# Tuning a minibinder against a DUF3617 domain protein

The starting design is a helical minibinder of 65 residues, set against a DUF3617 domain-containing protein from Acidobacteriota.

Target sequence: MRTILAGLVMLSSVAVWAADKLQPLNVKAGLWETTTTRITNGEMPIPAEFLARLTPEQRGKMEARMKANSAEKTKTNTNTSKSCMTKEKLEKAPFSDEQKDCTRTIVTSTSNKAEVRFTCEKADTMVNGTINIEALDPENVKGSGNTTMTGGGHTMNTSGAFTSKWLGTDCGAVK

Starting binder: NPPTDYPRGLFSLIAYEMYKDGDLTADETKDLLTYLRENPDIGSIDEEADRQIDEYIDKVLAELS

Predicted starting complex, target first:
Amino acid sequence: MRTILAGLVMLSSVAVWAADKLQPLNVKAGLWETTTTRITNGEMPIPAEFLARLTPEQRGKMEARMKANSAEKTKTNTNTSKSCMTKEKLEKAPFSDEQKDCTRTIVTSTSNKAEVRFTCEKADTMVNGTINIEALDPENVKGSGNTTMTGGGHTMNTSGAFTSKWLGTDCGAVK
Amino acid sequence: NPPTDYPRGLFSLIAYEMYKDGDLTADETKDLLTYLRENPDIGSIDEEADRQIDEYIDKVLAELS
Repeated sequence: MRTILAGLVMLSSVAVWAADKLQPLNVKAGLWETTTTRITNGEMPIPAEFLARLTPEQRGKMEARMKANSAEKTKTNTNTSKSCMTKEKLEKAPFSDEQKDCTRTIVTSTSNKAEVRFTCEKADTMVNGTINIEALDPENVKGSGNTTMTGGGHTMNTSGAFTSKWLGTDCGAVK
Repeated sequence: NPPTDYPRGLFSLIAYEMYKDGDLTADETKDLLTYLRENPDIGSIDEEADRQIDEYIDKVLAELS
């Protein structure tokens, strides 16, 4: 659901989907720092199997807690993290978080740009999204994405943007 | 708290809160958490969030056992 963090993982090559492959981005291996801002609004879908395990009274109490949580308006979250981008990750899986219940469509794939649409479905919850990534140069990446998660009459939307910068070849203890 | 911007994170937290408030029994809570633990791909996109959610679920399950 919070798909923007998968954007860093999407710098890795993916060969699993049928005949479609993302081209590796022309970026350096090594230590990277990513800053992501996400904006989320709406109500989190409740999986149908989760609801099926509850009595009507329990469902009502859960829905009330959900509504109290969603009565808060648009939520903004900014996070900065470090990751190690190995050469293997760069070559193997530009969409390395690909889930078995997901379908993706490559809209654009070059050595410095990728646009991917994806749809994932599990337990009556559907996630649809688009992620855009641009390597501004081998040491600087930016991206954005939008996702919609639906299920059980609820919809939650997330939009986000990130910037990533290369810090050096040595990842130290960072994985 | 687990990351609540993901379904498994939010619903694991809510289930434990309902248990603490007496709205769920321990067995009902364990059943819900086990379902979430066994279905890690529900709304999953971020591996680190998934790891944090699993850690939270495992802690609560251990407390309830």

The binder's first two helices meet a helical stretch of the target. Binder residues Leu10, Phe11, Ile14, Met18, Leu32 and Leu36 cover a hydrophobic patch around the target's Phe50, Met62 and Met66, while nearby acidic side chains pair with the target's Arg53, Lys61 and Arg65.

All structures and binding outcomes here are computed predictions, not measurements. Each variant is built on the best design so far, called the parent, and compared with it.

## 1. F11L

F11L, in helix 1, is predicted to be neutral, and the parent stays. Leucine still reaches the target's Ile46, Phe50 and Met66 but gives up the ring's contacts with Met44, Pro45, Pro47 and Met62. The full aromatic footprint appears dispensable.

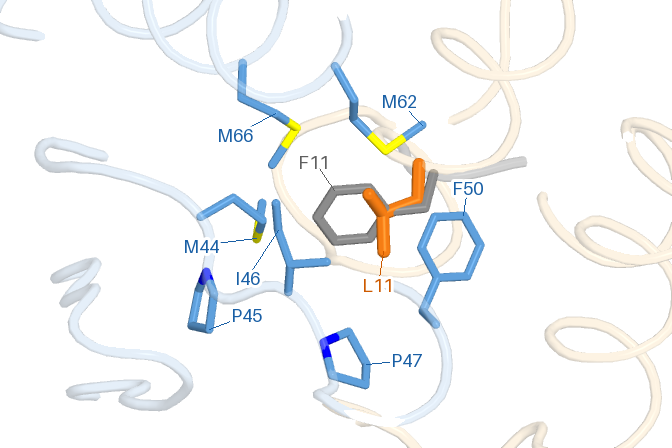
F11L, with the old side chain gray, the new one orange, and target residues including Ile46, Phe50 and Met66 blue. The close-ups each come from a single predicted structure, whose polar contacts are dashed; the text goes by what most predictions agree on, which may be fewer bonds.

## 2. D31Q

With D31Q, in helix 2, predicted affinity holds steady, and the mutation is not kept. The uncharged amide loses the salt bridge to the target's Arg53, suggesting that this pair contributes little.

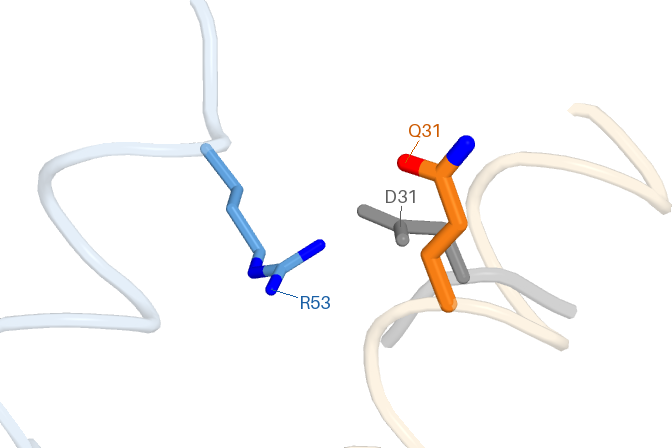
D31Q beside target Arg53.

## 3. M18Y

M18Y, in helix 1, scores level with the parent and is set aside. Tyrosine stays against the target's Met62 and Arg65, leaves Gln58, and hydrogen-bonds to the Lys61 backbone. The binder's Asp21 and Asp41 lose salt bridges, which may offset the new bond.

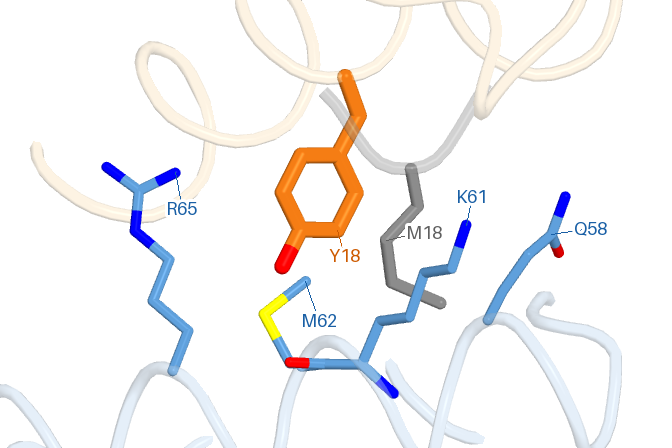
M18Y with target Gln58, Lys61, Met62 and Arg65.

## 4. D46G

The loop mutation D46G leaves predicted binding about the same, so Asp46 stays. Either residue only grazes the target's Arg2, so in this parent there seems little to lose.

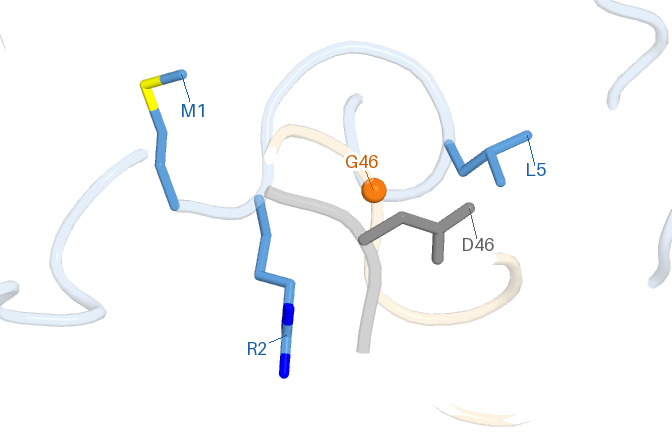
D46G near target Met1, Arg2 and Leu5.

## 5. D5S

D5S, in the N-terminal loop, is predicted to be neutral and is not adopted. Aspartate only skims the target around Arg38 and Met44, and serine sits just as loosely near Thr40 and Met44.

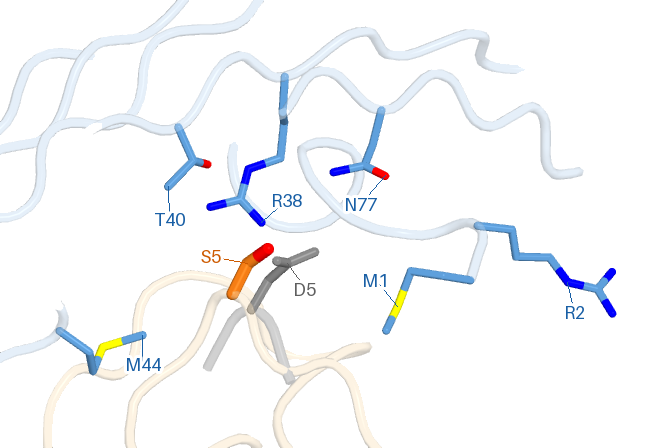
D5S with target residues including Arg38, Thr40, Met44 and Asn77.

## 6. D5E

Predicted affinity hardly moves with D5E, and the parent stands. The longer acid reaches the target's Arg38 and forms a salt bridge, but that contact brings no evident gain here.

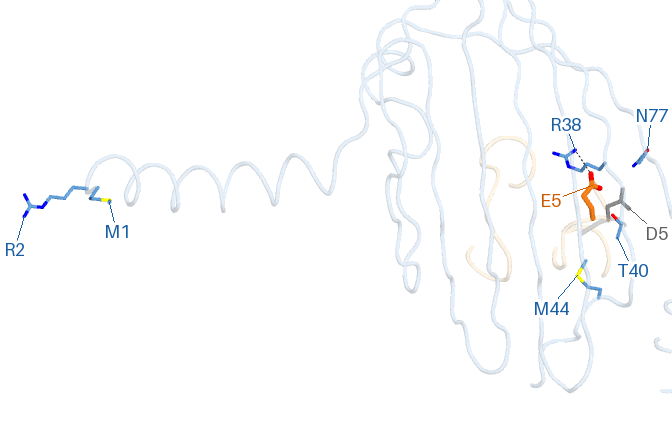
D5E with target residues including Arg38, Thr40 and Asn77.

## 7. Y6Q

Y6Q is predicted to improve binding, and this variant becomes the parent. Both side chains merely brush the target's Met44, so local contacts do not explain the gain. Elsewhere, binder Asp5 now meets target Thr40, binder Ile45 meets target Thr158, and binder Asp46 meets target Arg38. Removing the bulky ring may let these loops settle closer.

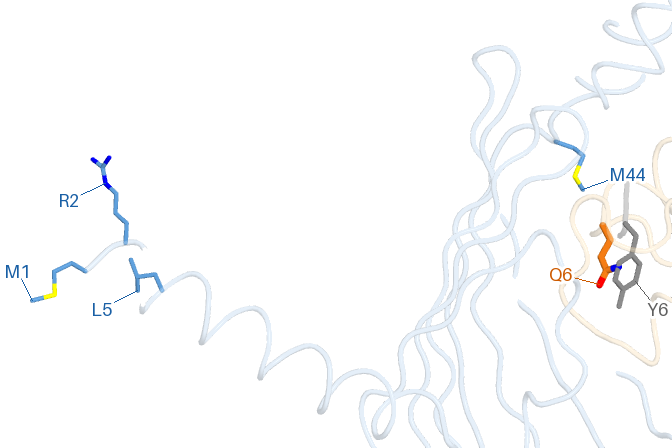
Y6Q near target Met1, Arg2, Leu5 and Met44.

## 8. F11M

With F11M, predicted affinity rises, and the mutation is carried forward. Methionine touches less of the target than phenylalanine did, resting against Pro47 and Phe50. However, the binder's Asp5, Gln6 and Pro7 gain contacts with target Lys75, Arg38 and Met156, respectively. Since leucine was neutral on the earlier parent, the benefit may come from a flexible, unbranched chain more than from smaller size.

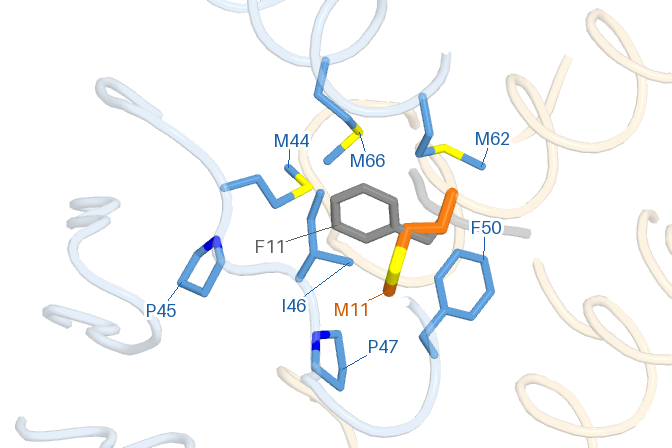
F11M amid target residues including Pro47, Phe50 and Met66.

## 9. D5R

D5R is predicted to be strongly deleterious and is dropped. In this parent, the binder's Asp5 forms a salt bridge with target Arg38 and lies against Thr40 and Lys75. Arginine loses these contacts, the pose shifts, and binder Thr4 loses its backbone hydrogen bond to target Lys75. Repulsion between positive charges is a likely cause.

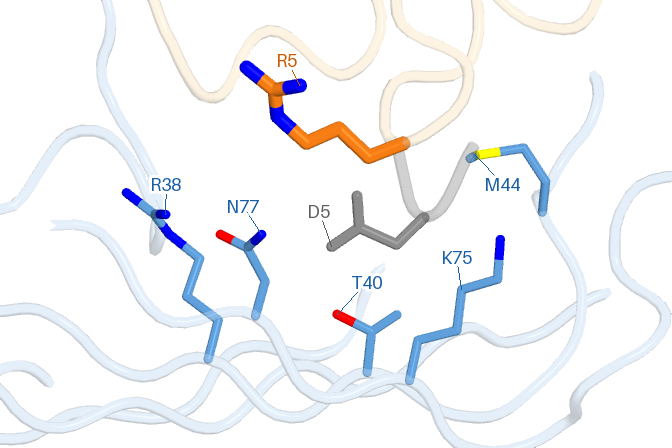
D5R with target residues including Arg38, Thr40 and Lys75.

## 10. P7I

P7I, at the start of helix 1, scores far below the parent, so proline stays. Its ring nestles among the target's Met44, Met149 and Met156, whereas isoleucine keeps Met44 and trades the other methionines for Pro47. Compact, rigid proline probably suits both the helix start and this hydrophobic spot.

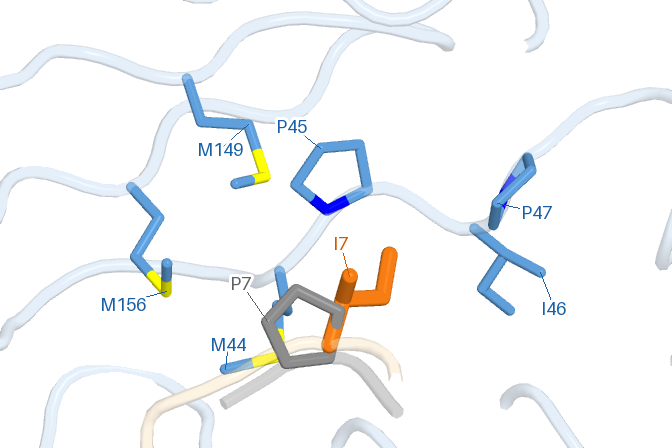
P7I with target residues including Met44, Pro47, Met149 and Met156.

## 11. E17M

E17M, in helix 1, is predicted to make little difference and is not kept. The salt bridge to target Arg65 disappears, perhaps cheaply because the binder's Asp21 and Asp23 can also pair with that arginine.

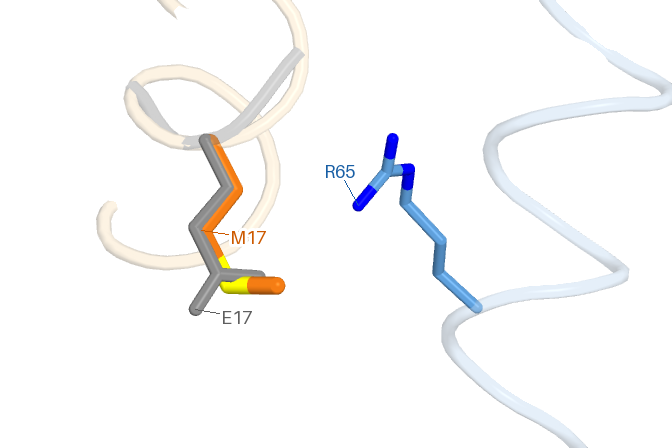
E17M beside target Arg65.

## 12. D5Y

For D5Y, predicted affinity is lower, and the parent remains. Tyrosine leans on the target's Arg38 and hydrogen-bonds to it, but the salt bridge and the Thr40 and Lys75 contacts are gone. A large neutral ring seems a poor substitute for a small acid between basic residues.

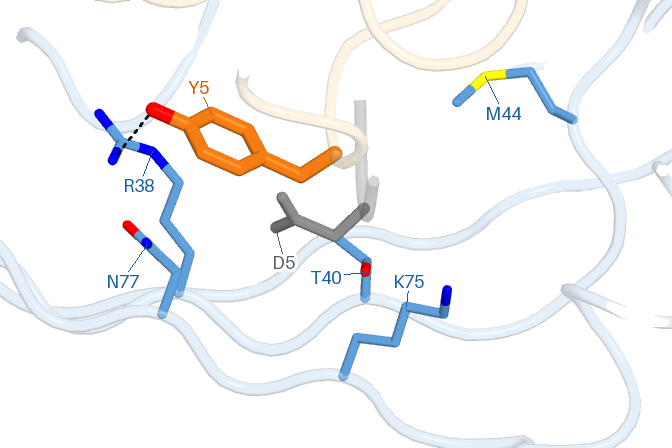
D5Y with target residues including Arg38, Thr40 and Lys75.

## 13. I14D

I14D, in helix 1, is predicted to impair binding severely and is discarded. Isoleucine lies against the target's Met62, Arg65 and Met66. Aspartate makes a salt bridge to Arg65 and a hydrogen bond to Asn69, but it abandons the methionines and the pose moves. The polar gains apparently cannot pay for putting a charge in the hydrophobic patch.

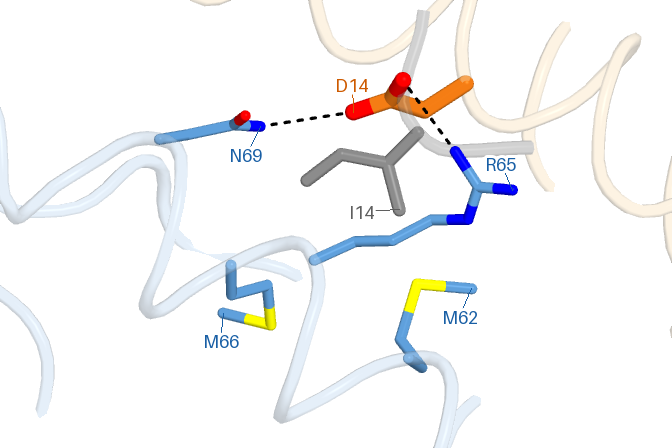
I14D with target Met62, Arg65, Met66 and Asn69.

## 14. I42P

I42P, in the loop after helix 2, is predicted to be beneficial and gives the new parent. Isoleucine had come to rest on the target's Pro47, whereas proline sits against Lys122, Val127 and Met149 on the target's strands.

The backbones of binder Pro40 and Gly43 gain hydrogen bonds to target Lys122 and Gln99, and binder Ile45 reaches target Phe118, although binder Asp41 loses its salt bridge. Proline may hold the loop in a shape that fits the strands.

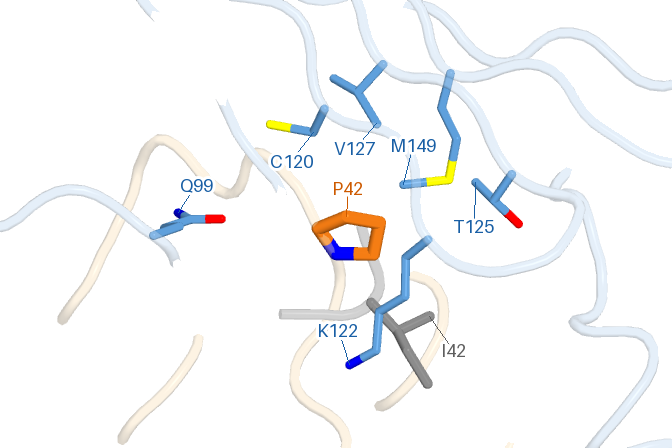
I42P, with the old binder laid onto the new pose, near target residues including Gln99, Lys122, Val127 and Met149.

## 15. D5N

Predicted affinity falls with D5N, so aspartate is retained. Asparagine preserves a hydrogen bond to the target's Thr40 but loses the Arg38 salt bridge and the Lys75 contact. The side chains are nearly the same size, which points to charge as what matters. Serine was probably tolerated earlier because this position was not yet engaged.

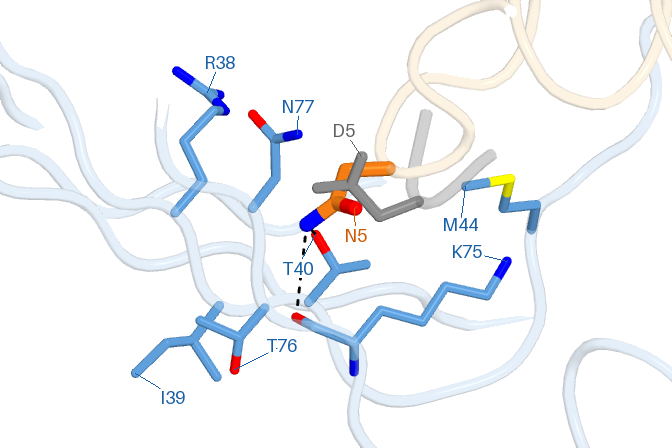
D5N with target residues including Arg38, Thr40 and Lys75.

## 16. E17P

E17P scores below the parent and is left behind. Neither residue makes more than glancing contact with the target's Arg65. Methionine was tolerated here, so the likelier problem is that proline, lacking a backbone NH, disturbs helix 1.

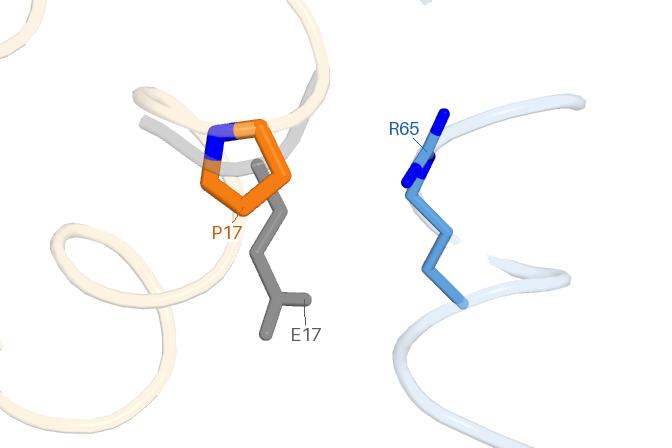
E17P beside target Arg65.

## 17. I45F

The loop mutation I45F is predicted to be neutral, and isoleucine stays. Both side chains cover the target's Ile131, Gly145 and Thr147, with the ring exchanging Phe118 for Gly160. This strand surface seems to accept either hydrophobic shape.

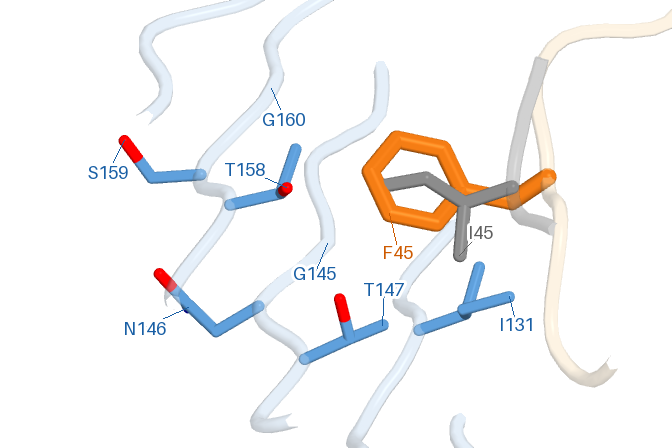
I45F with target residues including Ile131, Gly145, Thr147 and Gly160.

## What this target wants

The best design carries Y6Q, F11M and I42P. Its predicted affinity is far higher than that of the starting design, and its interface is modelled with confidence.

Final binder: NPPTDQPRGLMSLIAYEMYKDGDLTADETKDLLTYLRENPDPGSIDEEADRQIDEYIDKVLAELS

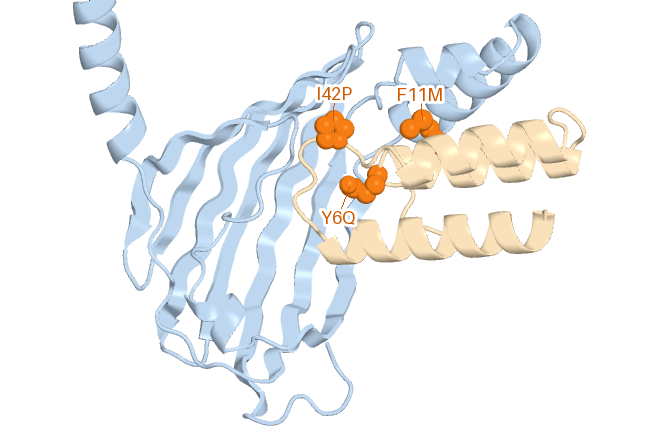
The final complex, with the target pale blue, the binder pale orange and the mutated side chains as orange spheres.

The predictions favor a hydrophobic face over the target's Phe50, Met62 and Met66, with nonpolar Ile14 and flexible Met11 on the binder. They also favor reaching the target's strands through compact prolines at binder positions 7 and 42 and a hydrophobic residue at 45. Glutamine is preferred to tyrosine at position 6, and once that loop is engaged, position 5 does best as aspartate, next to the target's Arg38 and Lys75.

The salt bridges from binder positions 17 and 31 look individually optional. The predictions argue against an acid at 14, replacing Pro7 with a branched side chain, proline at 17 within helix 1, and a neutral or, above all, positive residue at an engaged position 5.